User: What surface does this nanobody cover on its target, a lysozyme inhibitor LprI N-terminal domain-containing protein from Betaproteobacteria?

Target: MSAEFEYIAVDLDNDQKKLILKLASLWVRDEVTQADLNNNRKKWIRFRKYALSEVAGELAYYLNRSKNAYQSAYLDELIEHLEAYL

Starting nanobody: QVQLQESGGGLVQAGGSLRLSCAASGRTEGINSMGWFRQAPGKEREFVAAIRVAGGSTNYADSVKGRFTISRDNAKNTVYLQMNSLKPEDTAVYYCAAAVEYKGGSPEEYWGQGTQVTVSS

In silico complex, binder last:
Amino acid sequence: MSAEFEYIAVDLDNDQKKLILKLASLWVRDEVTQADLNNNRKKWIRFRKYALSEVAGELAYYLNRSKNAYQSAYLDELIEHLEAYL
Amino acid sequence: QVQLQESGGGLVQAGGSLRLSCAASGRTEGINSMGWFRQAPGKEREFVAAIRVAGGSTNYADSVKGRFTISRDNAKNTVYLQMNSLKPEDTAVYYCAAAVEYKGGSPEEYWGQGTQVTVSS
């Protein structure tokens, strides 16, 4: 069974979408993912599996270097949310 | 700033092998991960493989799993893509990309100019 065309739909609010676009832009260049992330009406954002994995890793990199407690908690929660779909 | 230079592309017969290299220079201490994308004529650029600097974990597109291997030289800011069992469908321009750590609130991404891989039947 090939996952070549598969997308994973992830429930995200608009603030989470903006953070992903800001911090992990390299990994979300796929046209479908870009369109969903930039559409304020969409709650279910389609990611390629590799993209979810790389976004989570990128956010974890920022979490490990963050000295802002609010940002750290927010990133940790978002990472756990994304990883639940993997 | 980071500069990426690909090498190793060329013409190869189906079933053959090629090894691509991507050397990073400049402010490389901030590189979080590196990877390869490819684009065939008339098609959308697609993901091929990525490797994380921390921990060395790798990720592959399903279409290349088992045939391609990404690796990184720990002492150098160079990644390699070993491409085995090449198929005509692998024909594309291969681009190296790097995700660079957030500094001052602005993440950076860098791309090489690409190297052509042509697989003949």

Advisor: A mostly helical face, where target L26 and W27 form a hydrophobic patch bordered by charged R29, E54, E58 and R65 and by tyrosines Y50, Y61 and Y62. All structures and binding outcomes here are predictions, not measurements. Numbering is sequential along each chain.

User: Is binding preserved, improved, or reduced following N32R+P107T in the binder?

Advisor: Preserved, as predicted. In CDR1, R32 turns a hydrogen bond with target E58 into a salt bridge. In CDR3, T107 loses target K22 but hydrogen-bonds to Y62. Gains and losses may cancel, and the starting design stays.

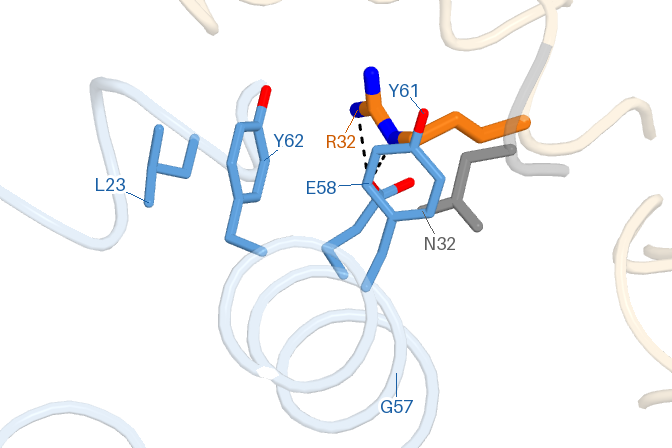
N32R near target E58, Y61 and Y62, with the old side chain gray, the new orange and target residues blue. Here and below, any dashes link polar atoms that lie close in one sampled model; a bond that most other predictions lack is treated as absent in the text.

User: Is E101F better, worse, or the same as the starting design?

Advisor: About the same in predicted binding. This CDR3 residue trades a hydrogen bond to target Y61 and a salt bridge to R65 for packing against Y61, Y62 and R65. The exchange seems even and is not kept.

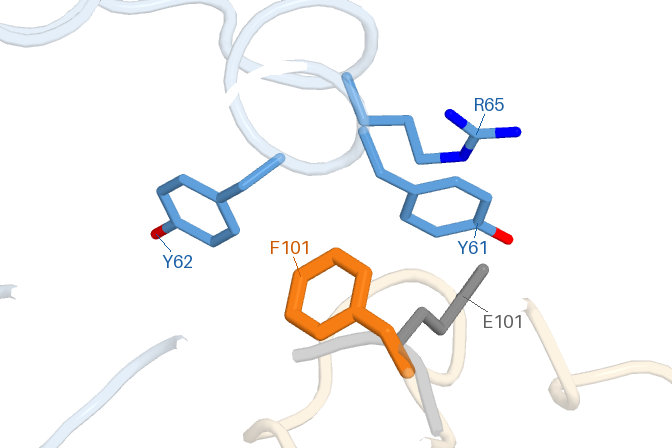
E101F beside target Y61, Y62 and R65.

User: Does A99P hurt or help binding?

Advisor: It is predicted to help. Alanine in CDR3 only grazes target L26, W27 and E58, whereas proline rests against all three. Its ring probably fills a gap and may stiffen the loop. This becomes the best design so far.

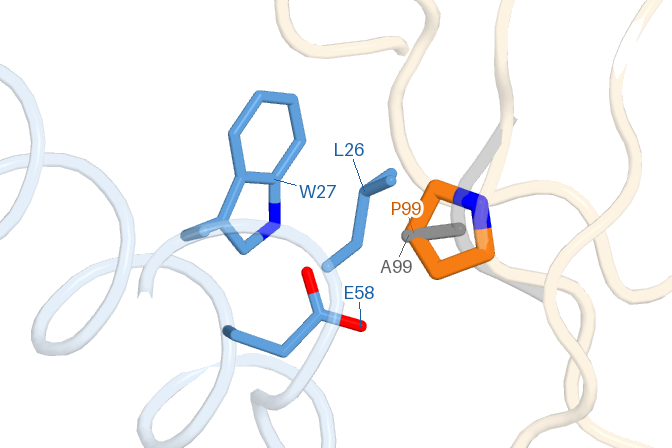
A99P beside target L26, W27 and E58.

User: Is binding preserved, improved, or reduced after S33I+E101F?

Advisor: Greatly reduced in the prediction, so both are dropped. S33 had skimmed target W27 and E58, and E101 had paired with target R65, but this candidate cannot be placed reliably. Since E101F alone is tolerated in the starting design, crowding by isoleucine is a plausible cause.

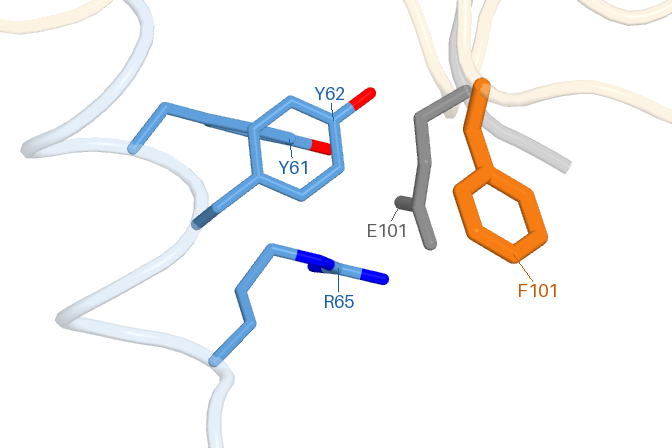
E101F, overlaid on the earlier design's pose, with target Y61, Y62 and R65.

User: Is N32H+S33T better, worse, or the same as the best design so far?

Advisor: Better, by prediction, and both carry forward. H32 keeps the hydrogen bond to target E58 and adds packing there. T33, smaller than isoleucine, settles against target W27, although binder P99 and E101 lose some contact. A snugger CDR1 may explain the gain, but neither change is isolated.

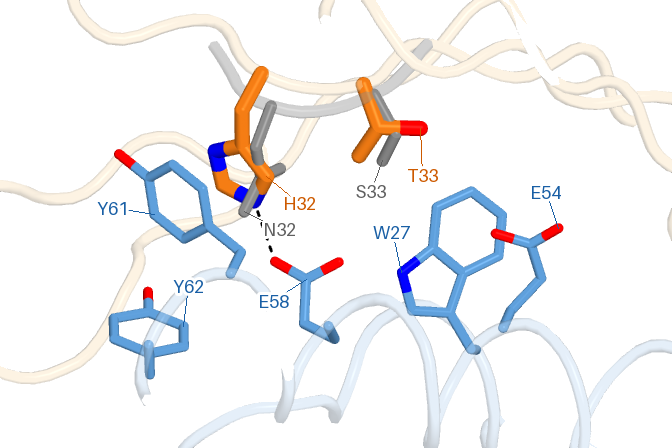
N32H+S33T near target W27, E58 and Y61.

User: Say whether V100A+P107V hurts or helps.

Advisor: Neither, as modelled, so it is set aside. CDR3 position 100 has no lasting target contact either way, and V107 keeps target L23 while losing Y62, apparently at little cost.

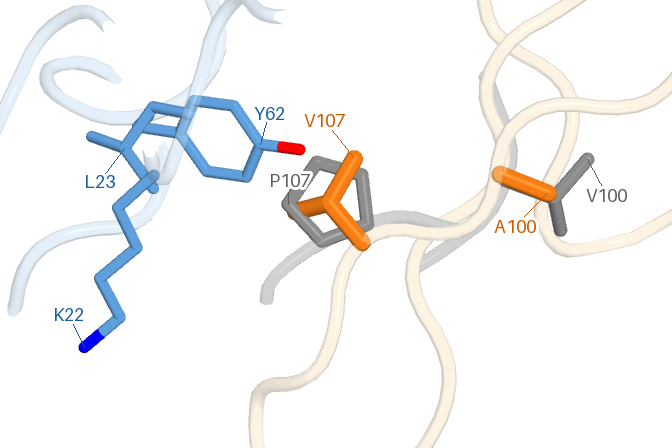
V100A+P107V with target K22, L23 and Y62.

User: Does G30S+V100A preserve, improve, or reduce binding?

Advisor: It preserves predicted binding and is not adopted. CDR1 position 30 only brushes target Y61 before and after, while A100 just reaches target Y62. Both seem too peripheral to matter much.

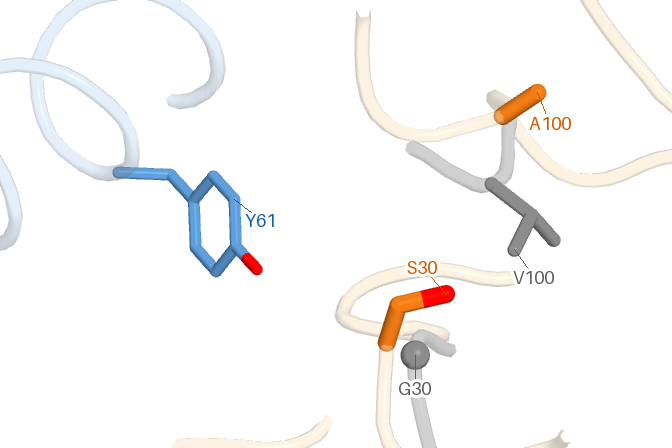
G30S+V100A with target Y61.

User: Is the P99Y+S106A candidate better, worse, or the same?

Advisor: Far worse in predicted binding, and discarded. Proline had leaned on target L26; tyrosine adds hydrogen bonds to the target backbone from L23 to S25. CDR3 position 106 still meets target K22, but binder N59 loses target Y50. The bulky ring may shift the binder despite its added contacts.

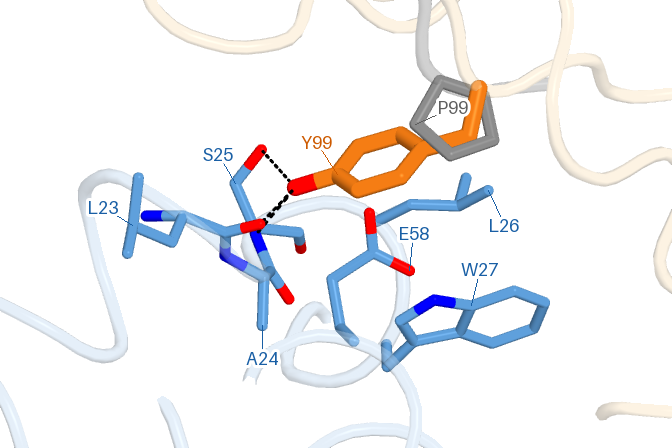
P99Y with target L23 through W27 and E58.

User: Does P99E+E109T hurt or help?

Advisor: It hurts predicted binding badly, so neither stays. E99 still touches target L26 but puts negative charge near E58. In CDR3, T109 loses the salt bridge to target R29 and the hydrogen bond to the L26 backbone. Either could be costly.

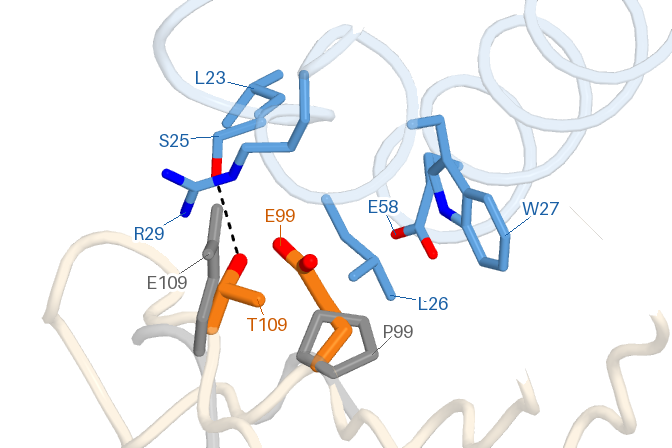
P99E+E109T with target S25, L26, R29 and E58.

User: Is binding preserved, improved, or reduced following P99S+S106T?

Advisor: Sharply reduced, as computed, and the pair is dropped. S99 swaps packing on target L26 for a hydrogen bond to E58, while T106 lets go of target K22. A polar contact may be poor compensation for lost packing.

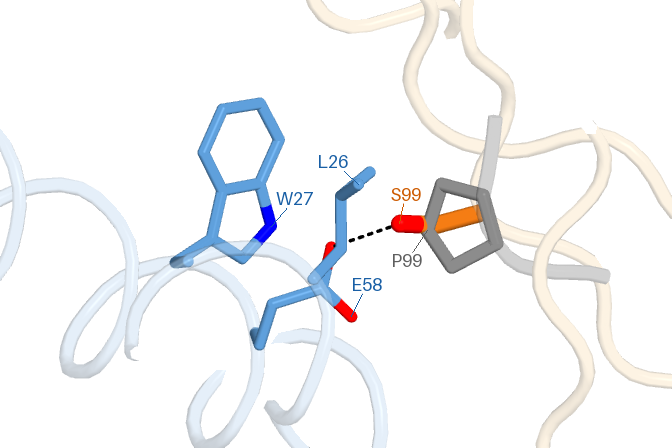
P99S beside target L26, W27 and E58.

User: Is A97R+A98S better, worse, or the same?

Advisor: Far worse by prediction, and not retained. In CDR3, A97 had sat against target L26, with A98 grazing it. No dependable bound arrangement emerges, so new contacts are unknown, but arginine may be too large and charged for this patch.

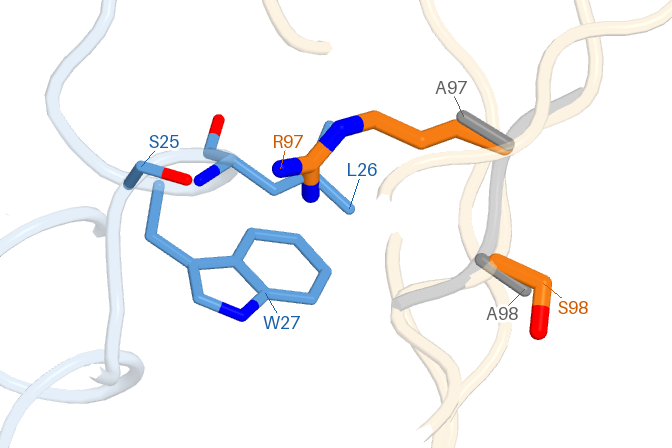
A97R+A98S, overlaid on the earlier design's pose, with target S25, L26 and W27.

User: Say whether P99D+E101Y hurts or helps.

Advisor: It is expected to hurt severely, so both are left behind. D99 hydrogen-bonds to target W27 but sits near the similarly charged E58. Y101 extends its packing from target Y62 to Y61 and R65, resembling the tolerated phenylalanine, which makes aspartate the likelier cause.

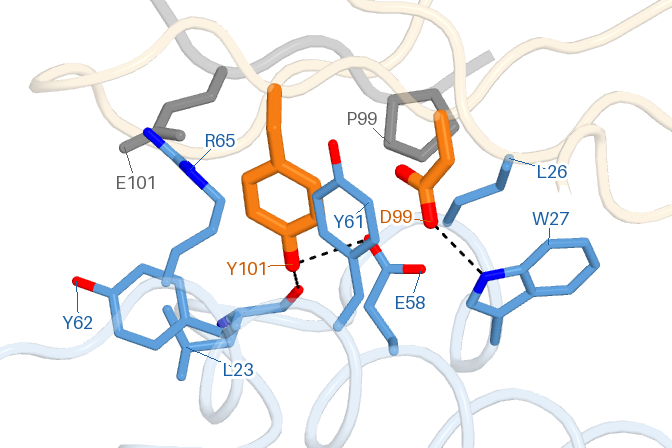
P99D+E101Y with target W27, E58, Y61, Y62 and R65.

User: Is binding preserved, improved, or reduced with Y102D+P107V?

Advisor: Improved in the prediction, making this the best design so far. CDR3 position 102 has no persistent target contact before or after, and V107 again keeps target L23 and loses Y62. The contacts do not explain the gain. The earlier neutral candidate containing P107V hints at Y102D without isolating it.

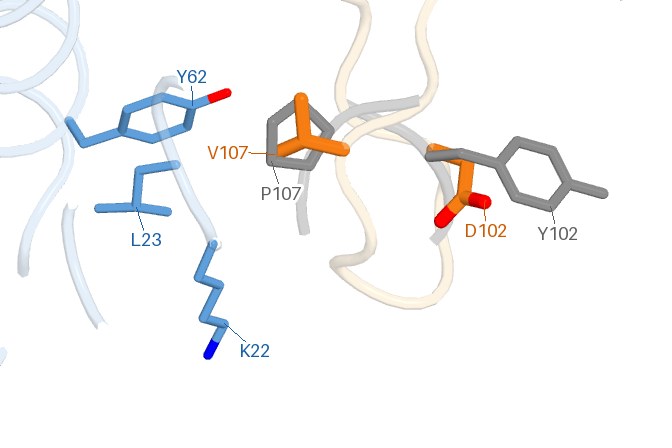
Y102D+P107V with target K22, L23 and Y62.

User: Is R52I better, worse, or the same as that design?

Advisor: Worse in modelled binding, so arginine stays. From CDR2 it forms salt bridges with target E54 and E58 and hydrogen-bonds to the E54 backbone. Isoleucine holds none of these, and binder N59 loses target Y50. This acidic patch appears to favor a long, positive side chain.

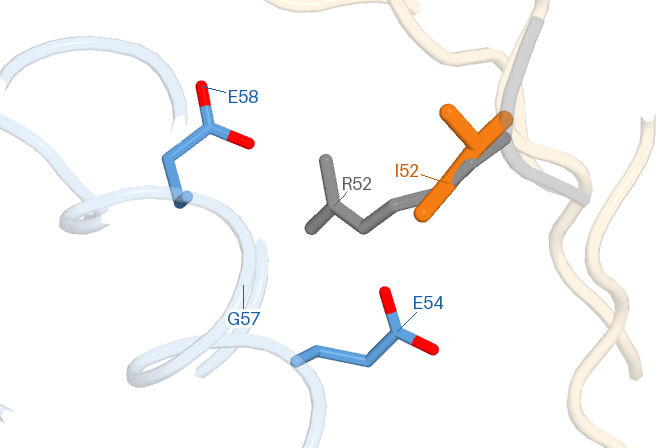
R52I with target E54, G57 and E58.

User: Does V100A alone hurt or help?

Advisor: Neither, by prediction, and valine remains. Neither side chain steadily engages the target, which probably explains the tolerance, although binder N59 loses its packing against target Y50.

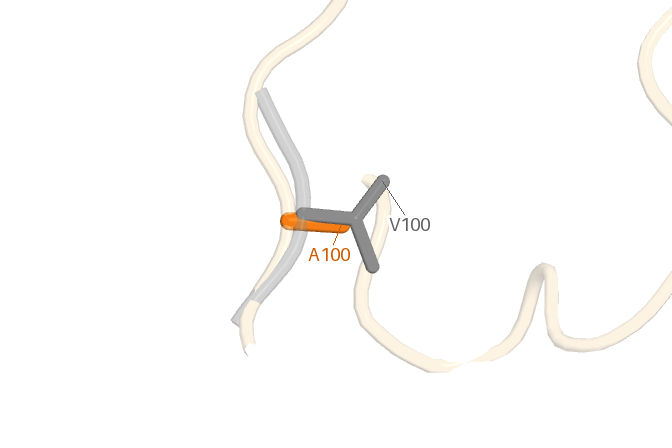
V100A, with no target residue close enough to draw.

User: Is binding preserved, improved, or reduced following E29D+V100A?

Advisor: Preserved, as computed, and neither is kept. CDR1 position 29, like 100, has no stable target contact before or after, so shortening them likely alters little.

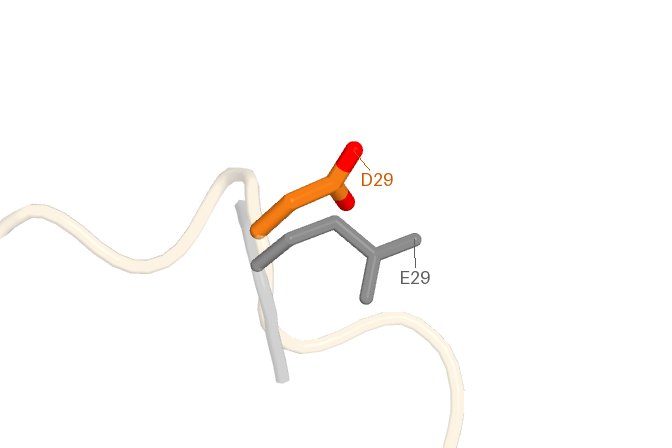
E29D, with no target residue close enough to draw.

User: Which design is best overall?

Advisor: The one carrying N32H+S33T+A99P+Y102D+P107V, which has a confidently modelled interface and far better predicted binding than the start.

Final sequence: QVQLQESGGGLVQAGGSLRLSCAASGRTEGIHTMGWFRQAPGKEREFVAAIRVAGGSTNYADSVKGRFTISRDNAKNTVYLQMNSLKPEDTAVYYCAAPVEDKGGSVEEYWGQGTQVTVSS

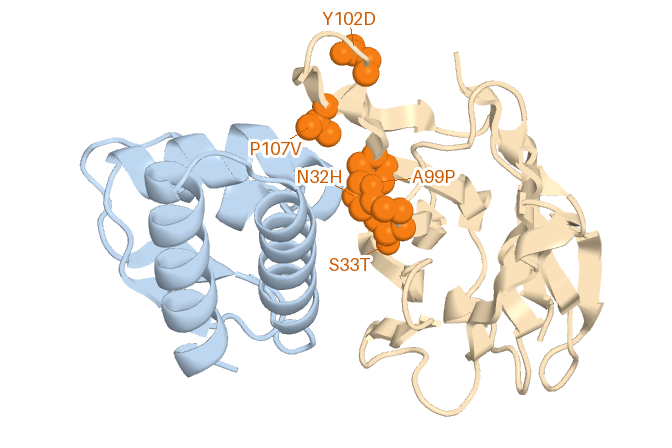
The final complex, with the target pale blue, the binder pale orange and changed side chains as orange spheres.

User: What does this target want from a binder?

Advisor: The predictions favor close, nonpolar cover over target L26 and W27. Framework aromatics F37, F47 and W111 supply it, though they are never varied, alongside compact A50, A97 and P99. Binder H32 and T33 together suit target E58, Y61 and W27.

Around that core they favor complementary charge: binder R52 against target E54 and E58, and probably binder E109 against target R29. Binder position 101 can accept glutamate or phenylalanine, and 29, 30 and 100 tolerate the small changes tried. Binder D102 and V107 are favored together for unclear reasons.

The predictions argue against removing R52. Judging from paired changes, they also disfavor bulky, acidic or small polar replacements for P99, arginine at 97 and isoleucine at 33.